Antibody mutations against a Bacillota NADH dehydrogenase

The surface this antibody covers is a patchwork of helix, loop and a short stretch of strand. It offers exposed isoleucine, leucine and phenylalanine side chains, with serines and a histidine among them and several lysines nearby. It belongs to an NADH dehydrogenase from Bacillota, and our sequence may be just one domain of that protein.

The target: MKVSICIGSSCHLKGAKQIVEQLQSLVVGHNLKDQIELGGSFCMKNCVNGVSVTVDDKLFSVTPENAKSFFETEILKRIKDQES

The starting antibody Fv: VH: EVQLLESGGGLVQPGGSLRLSCAASGFTIYDYHMSWVRQAPGKGLEWVSSIPDRGGSTYYADSVKGRFTISRDNSKNTLYLQMNSLRAEDTAVYYCARFPDSDDDDDDDGDVWGQGTTVTVSS VL: QAVLTQPASLSASPGASASLTCTLRSGSHDFIYMYYWYQQKPGSPPQYLLRYLSDSEKQQGSGVPSRFSGSKDASANAGILLISGLQSEDEADYYCMITGEYDDVFGGGTKLTVL

Folding the sequences together gives this model.
């Protein structure tokens, strides 16, 4: 699973650094480092309401306030569903 | 053509105030992350303040926090820096900059910097 | 707080290559950092050169010659600006920048002399 976070100049003012920190911590905390490739990108559209994040080329808008819920819903649950 | 033109610099006494302006052309200033960056004589670049695209929280370097205010007027397509309680260490060339915006749908122009406006704080 | 350190000066001969380093010190190595590079000549504003995150996530500034390129040295936690085929007009000050938490962090600059 590839997860890319916008780290461009506009996105850092919207909390991209905080989102990277939260997602890295959650990946380590769930022992998913071998299943999740977490990286950065600057080619993002649709960052009006938050920081652009892609999960296997699906685009999402994430805030520091909802980053944990986003991980649980769009990353962790998808990994669990793929195991079944 | 994308351009930024700063104005409003000058000689001012310590404790005084100035308002810098940055007139933008070739793009809509509201759609971009805009910054003020200064350079003291013979020194490097120092970030001063930023305002995000489409509004939101403004940010300031610790050295200017509480004294400087960044703002913009969308009807004039102009960025401002209100500088109060000026000190000798605020003496610099002040640049207005539009940093590359990875969020922009169709605009990949890279950074744009103005020519700068000089502020001198001296008694 | 993130700090960028650049050597104050560097000299190289015309036609040679110069490798300008921008060493990052931060409280965490968990952050993904994009390095921005600027050229400044005396009496002029800074000019954007390029930005580099990875070989798949990089951008050359409009009109910037291909002899300017970016890279990283992960073991040194540094961004690198490579200038090949040095010309006399490349003599300038070079600044790197990263985005911090909500701030922009500039290096102190490197004066490149071509002689």
């Amino acid at each position: 699973m590839k997860v890319s976070i916008c780290i461009g100049s506009s996105c850092h003012l919207k909390g991209a650094k905080q989102i990277v920190e939260q997602l890295q911590s959650l990946v380590v905390g769930h022992n998913l480092k071998d299943q999740i490739e977490l990286g950065g990108s600057f080619c993002m559209k649709n960052c009006v309401n938050g920081v652009s994040v892609t999960v296997d080329d699906k685009l999402f808008s994430v805030t520091p306030e909802n980053a944990k819920s986003f991980f649980e819903t769009e990353i962790l649950k998808r990994i669990k569903d793929q195991e079944s | 053509e994308v351009q930024l033109l700063e104005s409003g610099g000058g000689l001012v006494q310590p404790g005084g105030s100035l308002r810098l302006s940055c007139a933008a052309s070739g793009f809509t200033i509201y759609d971009y992350h805009m910054s003020w960056v200064r350079q003291a004589p013979g020194k490097g670049l120092e970030w001063v303040s930023s305002i995000p695209d489409r509004g939101g929280s403004t940010y300031y370097a610790d050295s200017v926090k509480g004294r400087f205010t960044i703002s913009r007027d969308n009807s004039k397509n102009t960025l401002y820096l209100q500088m109060n309680s000026l000190r000798a260490e605020d003496t610099a060339v002040y640049y207005c900059a539009r940093f590359p915006d990875s969020d922009d749908d169709d605009d990949d122009d890279g950074d744009v910097w103005g020519q700068g406006t000089t502020v001198t704080v001296s008694s | 707080q993130a700090v960028l350190t650049q050597p104050a000066s560097l000299s190289a001969s015309p036609g040679a290559s110069a490798s300008l380093t921008c060493t990052l010190r931060s409280g965490s190595h968990d952050f993904i950092y994009m390095y921005y590079w600027y050229q400044q000549k005396p009496g002029s504003p800074p000019q954007y050169l390029l930005r580099y995150l990875s070989d798949s996530e990089k951008q050359q500034g409009s009109g910037v010659p291909s002899r300017f390129s970016g890279s990283k040295d992960a073991s040194a936690n540094a961004g690198i600006l490579l200038i090949s085929g040095l010309q006399s007009e490349d003599e300038a000050d070079y600044y790197c920048m990263i985005t911090g938490e909500y701030d922009d962090v500039f290096g102190g600059g490197t004066k490149l002399t071509v002689l």

Nothing here has been assayed: the structures and all effects on binding are a model's predictions. Antibody residues carry H: for the heavy chain or L: for the light, and target residues have no prefix. Numbering runs sequentially along each chain. Each trial mutates the best design so far, the incumbent, and is compared with it.

1. L:Y102V replaces a CDR-L3 tyrosine that rests against L13, G15 and Q18 and hydrogen-bonds to Q18. Does the variant bind more tightly than the starting design? No, predicted binding is weaker, and we keep the tyrosine. The variant cannot be placed reliably on the target, but valine presumably falls short because it has neither the ring's reach nor its hydroxyl.

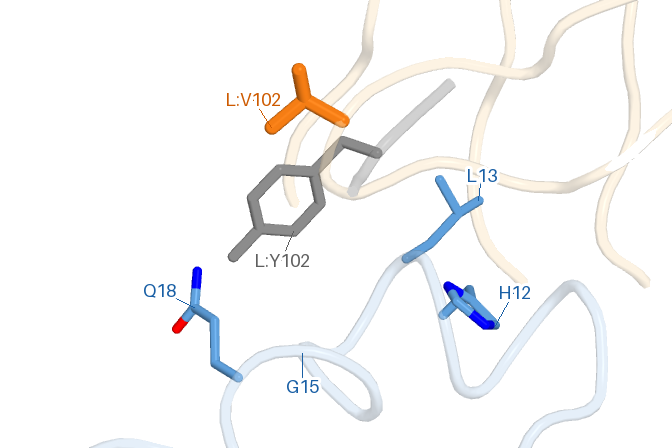
L:Y102V is shown with the old side chain in gray, the new one in orange, and target residues H12, L13, G15 and Q18 in blue. Here and below, any dashes link polar atoms that lie close in one sampled model; only those that persist from model to model count as bonds in the text.

2. H:R54N/L:E57D changes a CDR-H2 arginine touching V48 and a CDR-L2 glutamate that hydrogen-bonds to S41 and the F42 backbone. Does this make the antibody less effective at binding? Yes, far less, by prediction, so the incumbent stays. No dependable bound structure emerges. Both replacements are shorter and may fail to reach their partners, though we cannot divide the blame.

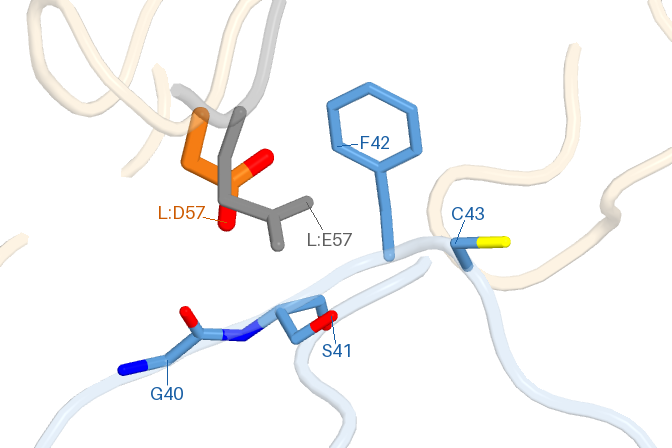
L:E57D is overlaid on the earlier pose beside G40, S41, F42 and C43.

3. In L:I32Q/L:E101D, the original CDR-L1 isoleucine lies against I7, G39 and G40, while the CDR-L3 glutamate touches K17 and hydrogen-bonds to Q18. Would you rate the pair positive, negative or null for affinity? Strongly negative, the model predicts, and it is dropped. The new contacts are uncertain. Putting an amide against a nonpolar patch could be costly, as could drawing the acid back from Q18.

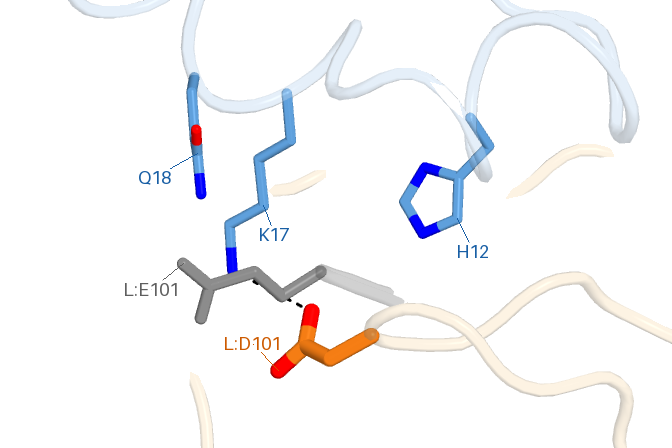
L:E101D appears with H12, K17 and Q18.

4. L:D30S/L:G100Q alters a CDR-L1 aspartate whose backbone hydrogen-bonds to Q24, and a CDR-L3 glycine that only grazes H12 and K17. Is binding tighter than the incumbent's? No, it is computed to be much weaker, and neither mutation stays. With no trustworthy structure, we can only suggest that glutamine crowds or reshapes its loop, or that the aspartate helps position CDR-L1.

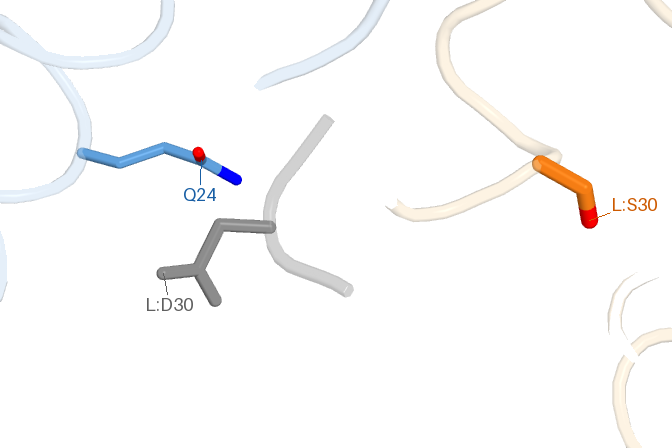
L:D30S is laid onto the earlier pose next to Q24.

5. H:S102L enlarges a CDR-H3 serine that lightly brushes F42, C43, M44 and K45. Does leucine leave the antibody less able to bind? Yes, the predicted loss is large, and serine remains. The model settles on no clear binding arrangement. Since this mutation comes alone, we can infer that the position needs something small or polar: light contact need not mean spare room.

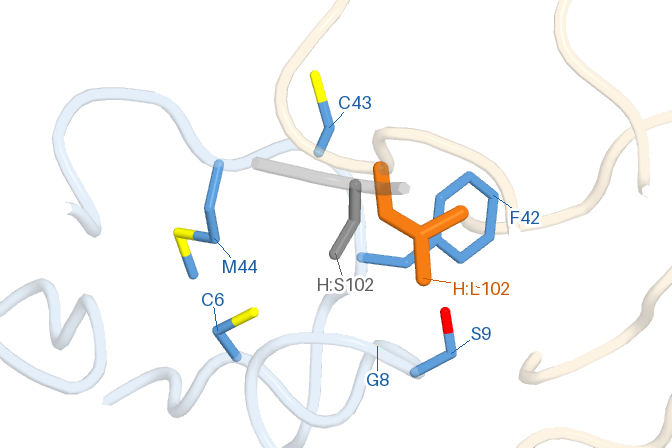
H:S102L is overlaid on the earlier pose among C6, G8, S9, F42, C43 and M44.

6. H:S102L/L:E57Y combines that leucine with a tyrosine in place of the glutamate bonded to S41 and F42. Is the combination positive, negative or null? Very negative for predicted affinity, so the incumbent stands, and again the complex is poorly defined. Tyrosine does not rescue the leucine, but because leucine alone does so much damage, we learn little about tyrosine itself.

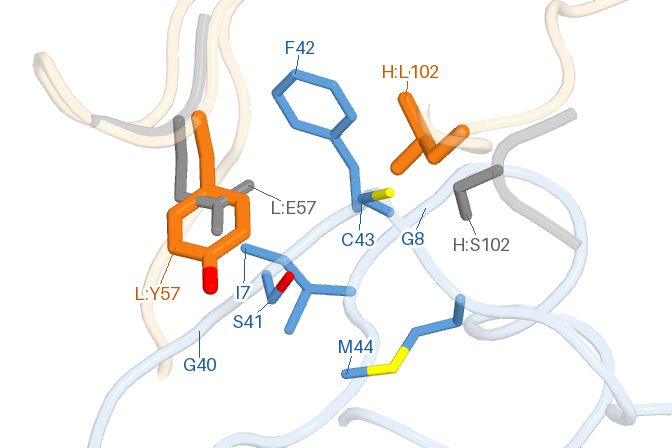
H:S102L/L:E57Y is laid onto the earlier pose with I7, G8 and G40 through M44.

7. H:D104I/L:F31P replaces a CDR-H3 aspartate with no lasting target contact and a CDR-L1 phenylalanine that leans on K17 and E21. Does this variant hold the target more tightly? No, modelled binding is far weaker, and we discard it. Its placement is unreliable. Proline may distort CDR-L1, or removing the acid may cost attraction to the target's lysines.

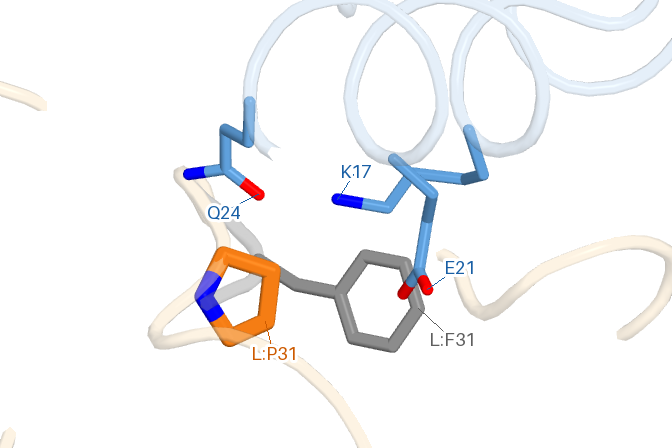
L:F31P appears with K17, E21 and Q24.

8. H:D53K/H:F99Q changes the CDR-H2 aspartate that forms a salt bridge with K14, along with a CDR-H3 phenylalanine that just reaches S9. Does binding suffer? Yes, severely in the prediction, and the incumbent is unchanged. We have no credible new contacts to read. Facing K14 with another lysine plausibly turns attraction into repulsion, although losing the aromatic ring may matter too.

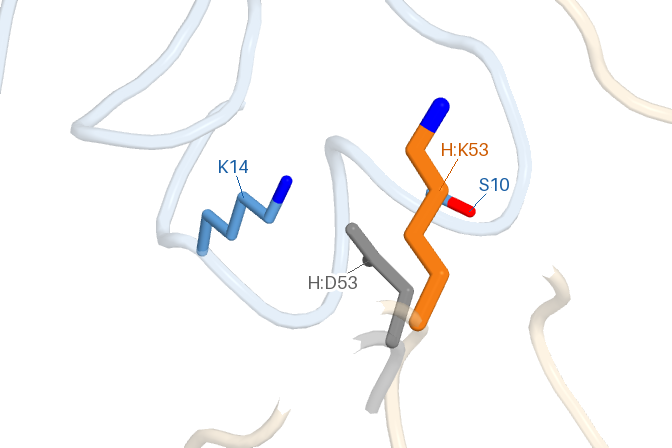
H:D53K is overlaid on the earlier pose near S10 and K14.

9. H:S102Y/L:D30Y substitutes tyrosine for both the serine skirting F42 through K45 and the aspartate against Q24. How would you rate it: positive, negative or null? Negative, by a wide computed margin, so both are set aside. The bound geometry is unresolved. Crowding at H:102 would fit the leucine result, but the light-chain mutation could also contribute.

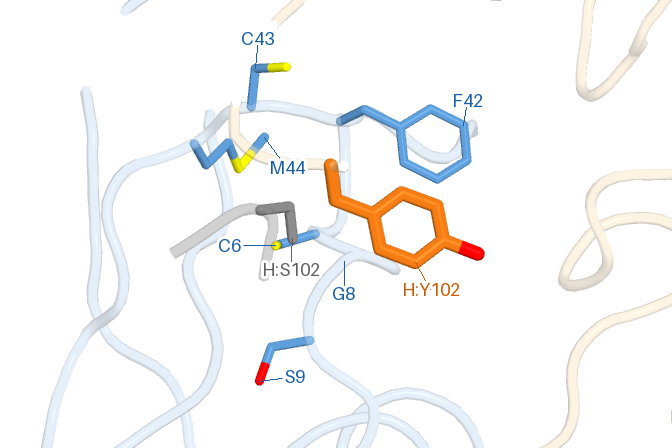
H:S102Y is shown among C6, G8, S9, F42, C43 and M44.

10. H:H33S shrinks a CDR-H1 histidine that contacts S9, S10 and L13 and hydrogen-bonds to the S9 backbone. Does the variant bind more tightly than the incumbent? Yes, it is predicted to, and it becomes the new incumbent. The serine touches S10 and hydrogen-bonds to it. Elsewhere, L:F31 trades E21 for V20, and L:E57 loses its hydrogen bond to S41. A smaller polar residue may let the antibody settle more comfortably over S9 and S10.

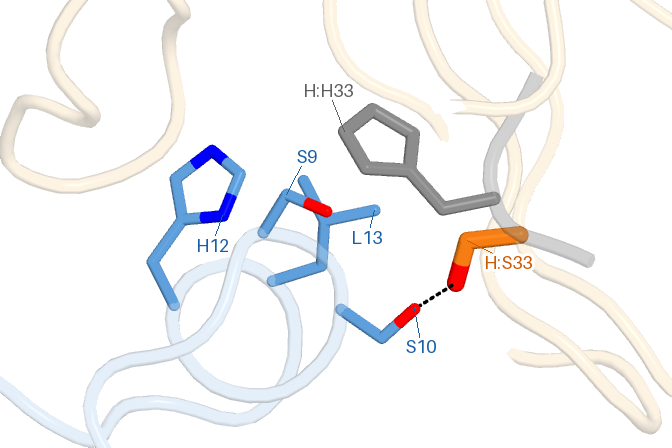
H:H33S appears with S9, S10, H12 and L13.

11. L:I32V/L:E57Y trims the isoleucine, which in this incumbent lies against K17 and V20, and replaces the glutamate that touches S41 and bonds to the F42 backbone. Is the antibody now a less effective binder? Yes, much less, according to the model, so we keep H:H33S alone. No convincing complex forms. Both variants bearing L:E57Y fare badly, hinting that the ring fits poorly, but neither isolates it.

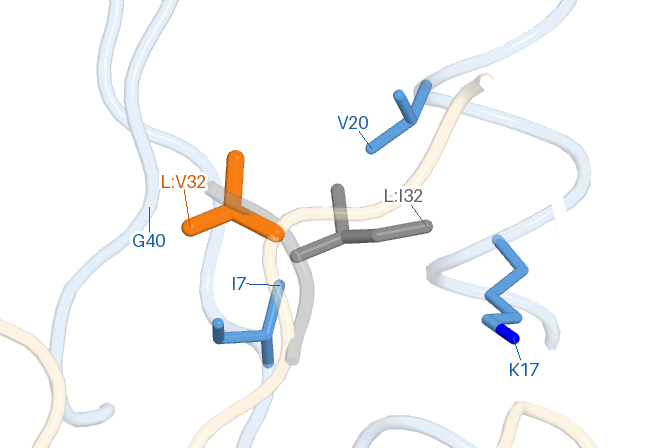
L:I32V is laid onto the earlier pose with I7, K17, V20 and G40.

12. L:E57Q/L:T99L removes the charge of that same glutamate beside S41 and F42, and replaces a CDR-L3 threonine resting on S9 and H12. Positive, negative or null for affinity? Positive, the prediction says, and both mutations join the incumbent. Glutamine keeps the F42 backbone bond and lies against S41 and F42. Leucine covers G8, S9 and H12, and its backbone hydrogen-bonds to K17. H:D53 takes over the bond to S10 from H:S33, and the L:G100 backbone bonds to H12. Fuller packing by leucine and glutamine's preserved reach could explain the gain, but we cannot credit either separately.

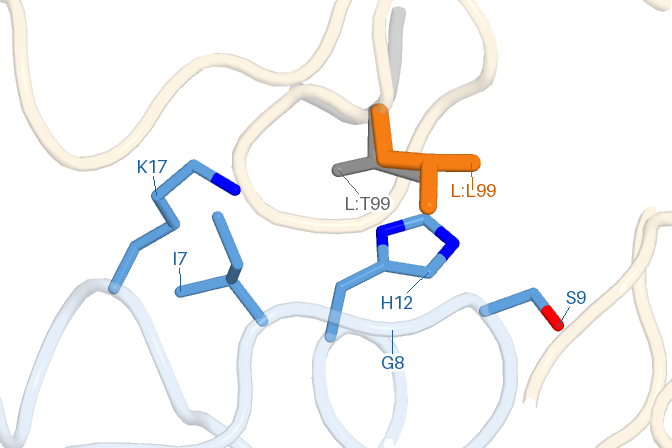
L:T99L is shown with I7, G8, S9, H12 and K17.

13. H:P52I/L:M34I puts isoleucine in place of a CDR-H2 proline on L13 and a CDR-L1 methionine on I7 and F42. Does binding tighten? No, predicted binding is essentially unchanged, and the pair is not adopted. H:I52 touches L13 and K14, while L:I34 keeps the methionine's partners. The L:D103 backbone gains a bond to H12, but the H:D53 bond to S10 and some packing on V48 and F42 disappear. The gains and losses may simply cancel.

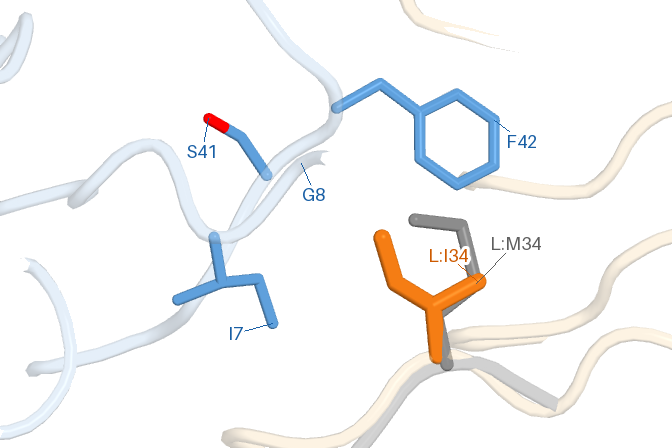
L:M34I appears with I7, G8, S41 and F42.

14. H:S50M/L:D103H changes a CDR-H2 serine against L13 and a CDR-L3 aspartate in faint contact with H12. Does this render the antibody less effective? Yes, computed binding falls sharply, and the incumbent holds. Methionine still meets L13, but the histidine finds no stable partner. The H:D53 salt bridge to K14 is lost, as is the H:D101 bond to the S10 backbone. Methionine's bulk might displace the heavy-chain loops, though the histidine cannot be excluded.

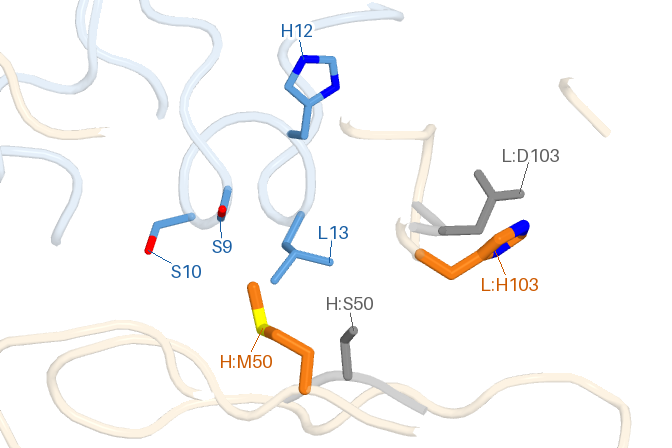
H:S50M/L:D103H is shown with S9, S10, H12 and L13.

15. H:P100T/L:M34I replaces a CDR-H3 proline that now scarcely meets S9, together with the methionine on I7 and F42. Would you call this positive, negative or null? Positive for predicted affinity, and both mutations are carried forward. The threonine's backbone hydrogen-bonds to S9, isoleucine retains I7 and F42, and L:L53 gains contact with F42. Replacing proline may free the loop to approach S9. Still, neither mutation is tested alone, so the gain belongs to the pair.

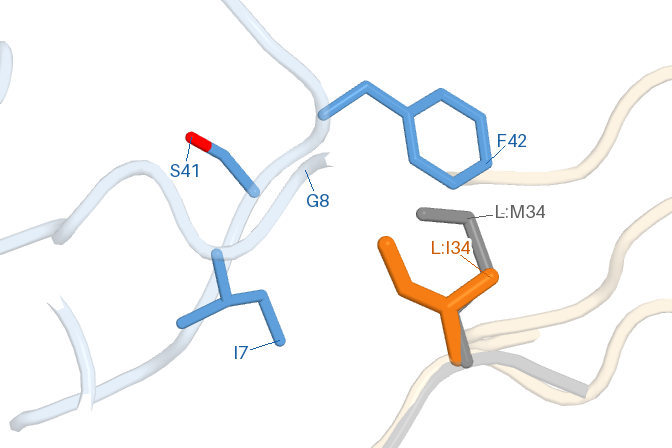
L:M34I is drawn beside I7, G8, S41 and F42.

The best design overall carries H:H33S/H:P100T/L:M34I/L:E57Q/L:T99L. It is predicted to bind far better than the start, and its interface is modelled with confidence.

Its sequence: VH: EVQLLESGGGLVQPGGSLRLSCAASGFTIYDYSMSWVRQAPGKGLEWVSSIPDRGGSTYYADSVKGRFTISRDNSKNTLYLQMNSLRAEDTAVYYCARFTDSDDDDDDDGDVWGQGTTVTVSS VL: QAVLTQPASLSASPGASASLTCTLRSGSHDFIYIYYWYQQKPGSPPQYLLRYLSDSQKQQGSGVPSRFSGSKDASANAGILLISGLQSEDEADYYCMILGEYDDVFGGGTKLTVL

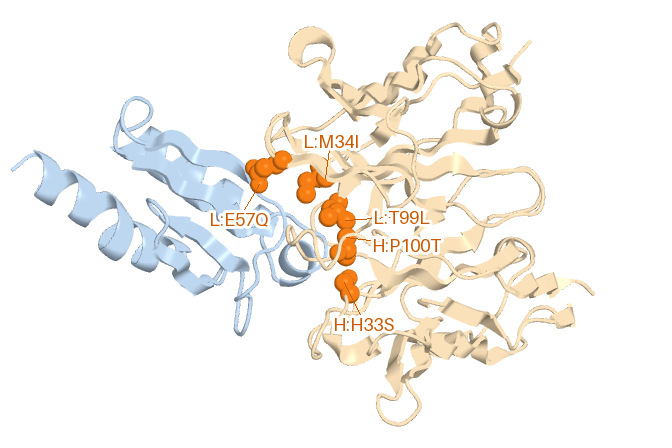
The whole final complex shows the target in pale blue and the antibody in pale orange, with side chains that differ from the start as orange spheres.

So what does this target want? The predictions favor nonpolar cover for I7 and F42, supplied by L:I32, L:I34 and L:L53, with L:Q57 lying along S41 and F42. They favor enclosing L13 with H:S50, H:P52, H:Y59 and L:Y102, a large aromatic that also hydrogen-bonds to Q18. Around G8 through H12, the preferred combination is a small polar residue at H:33, leucine at L:99 and threonine at H:100. Acids meet the lysines: H:D53 and H:D104 form salt bridges with K14 and K45, and L:E101 lies against K17. H:D101 and H:D103 add backbone hydrogen bonds to C43.

The clearest things to avoid, by prediction, are leucine in place of the small serine at H:102 and valine in place of the tyrosine at L:102. With less certainty, because the mutations come in pairs, the predictions also discourage reversing the charge at H:53, adding bulk at H:50 or L:100, placing proline at L:31, and using a shortened or aromatic side chain at L:57.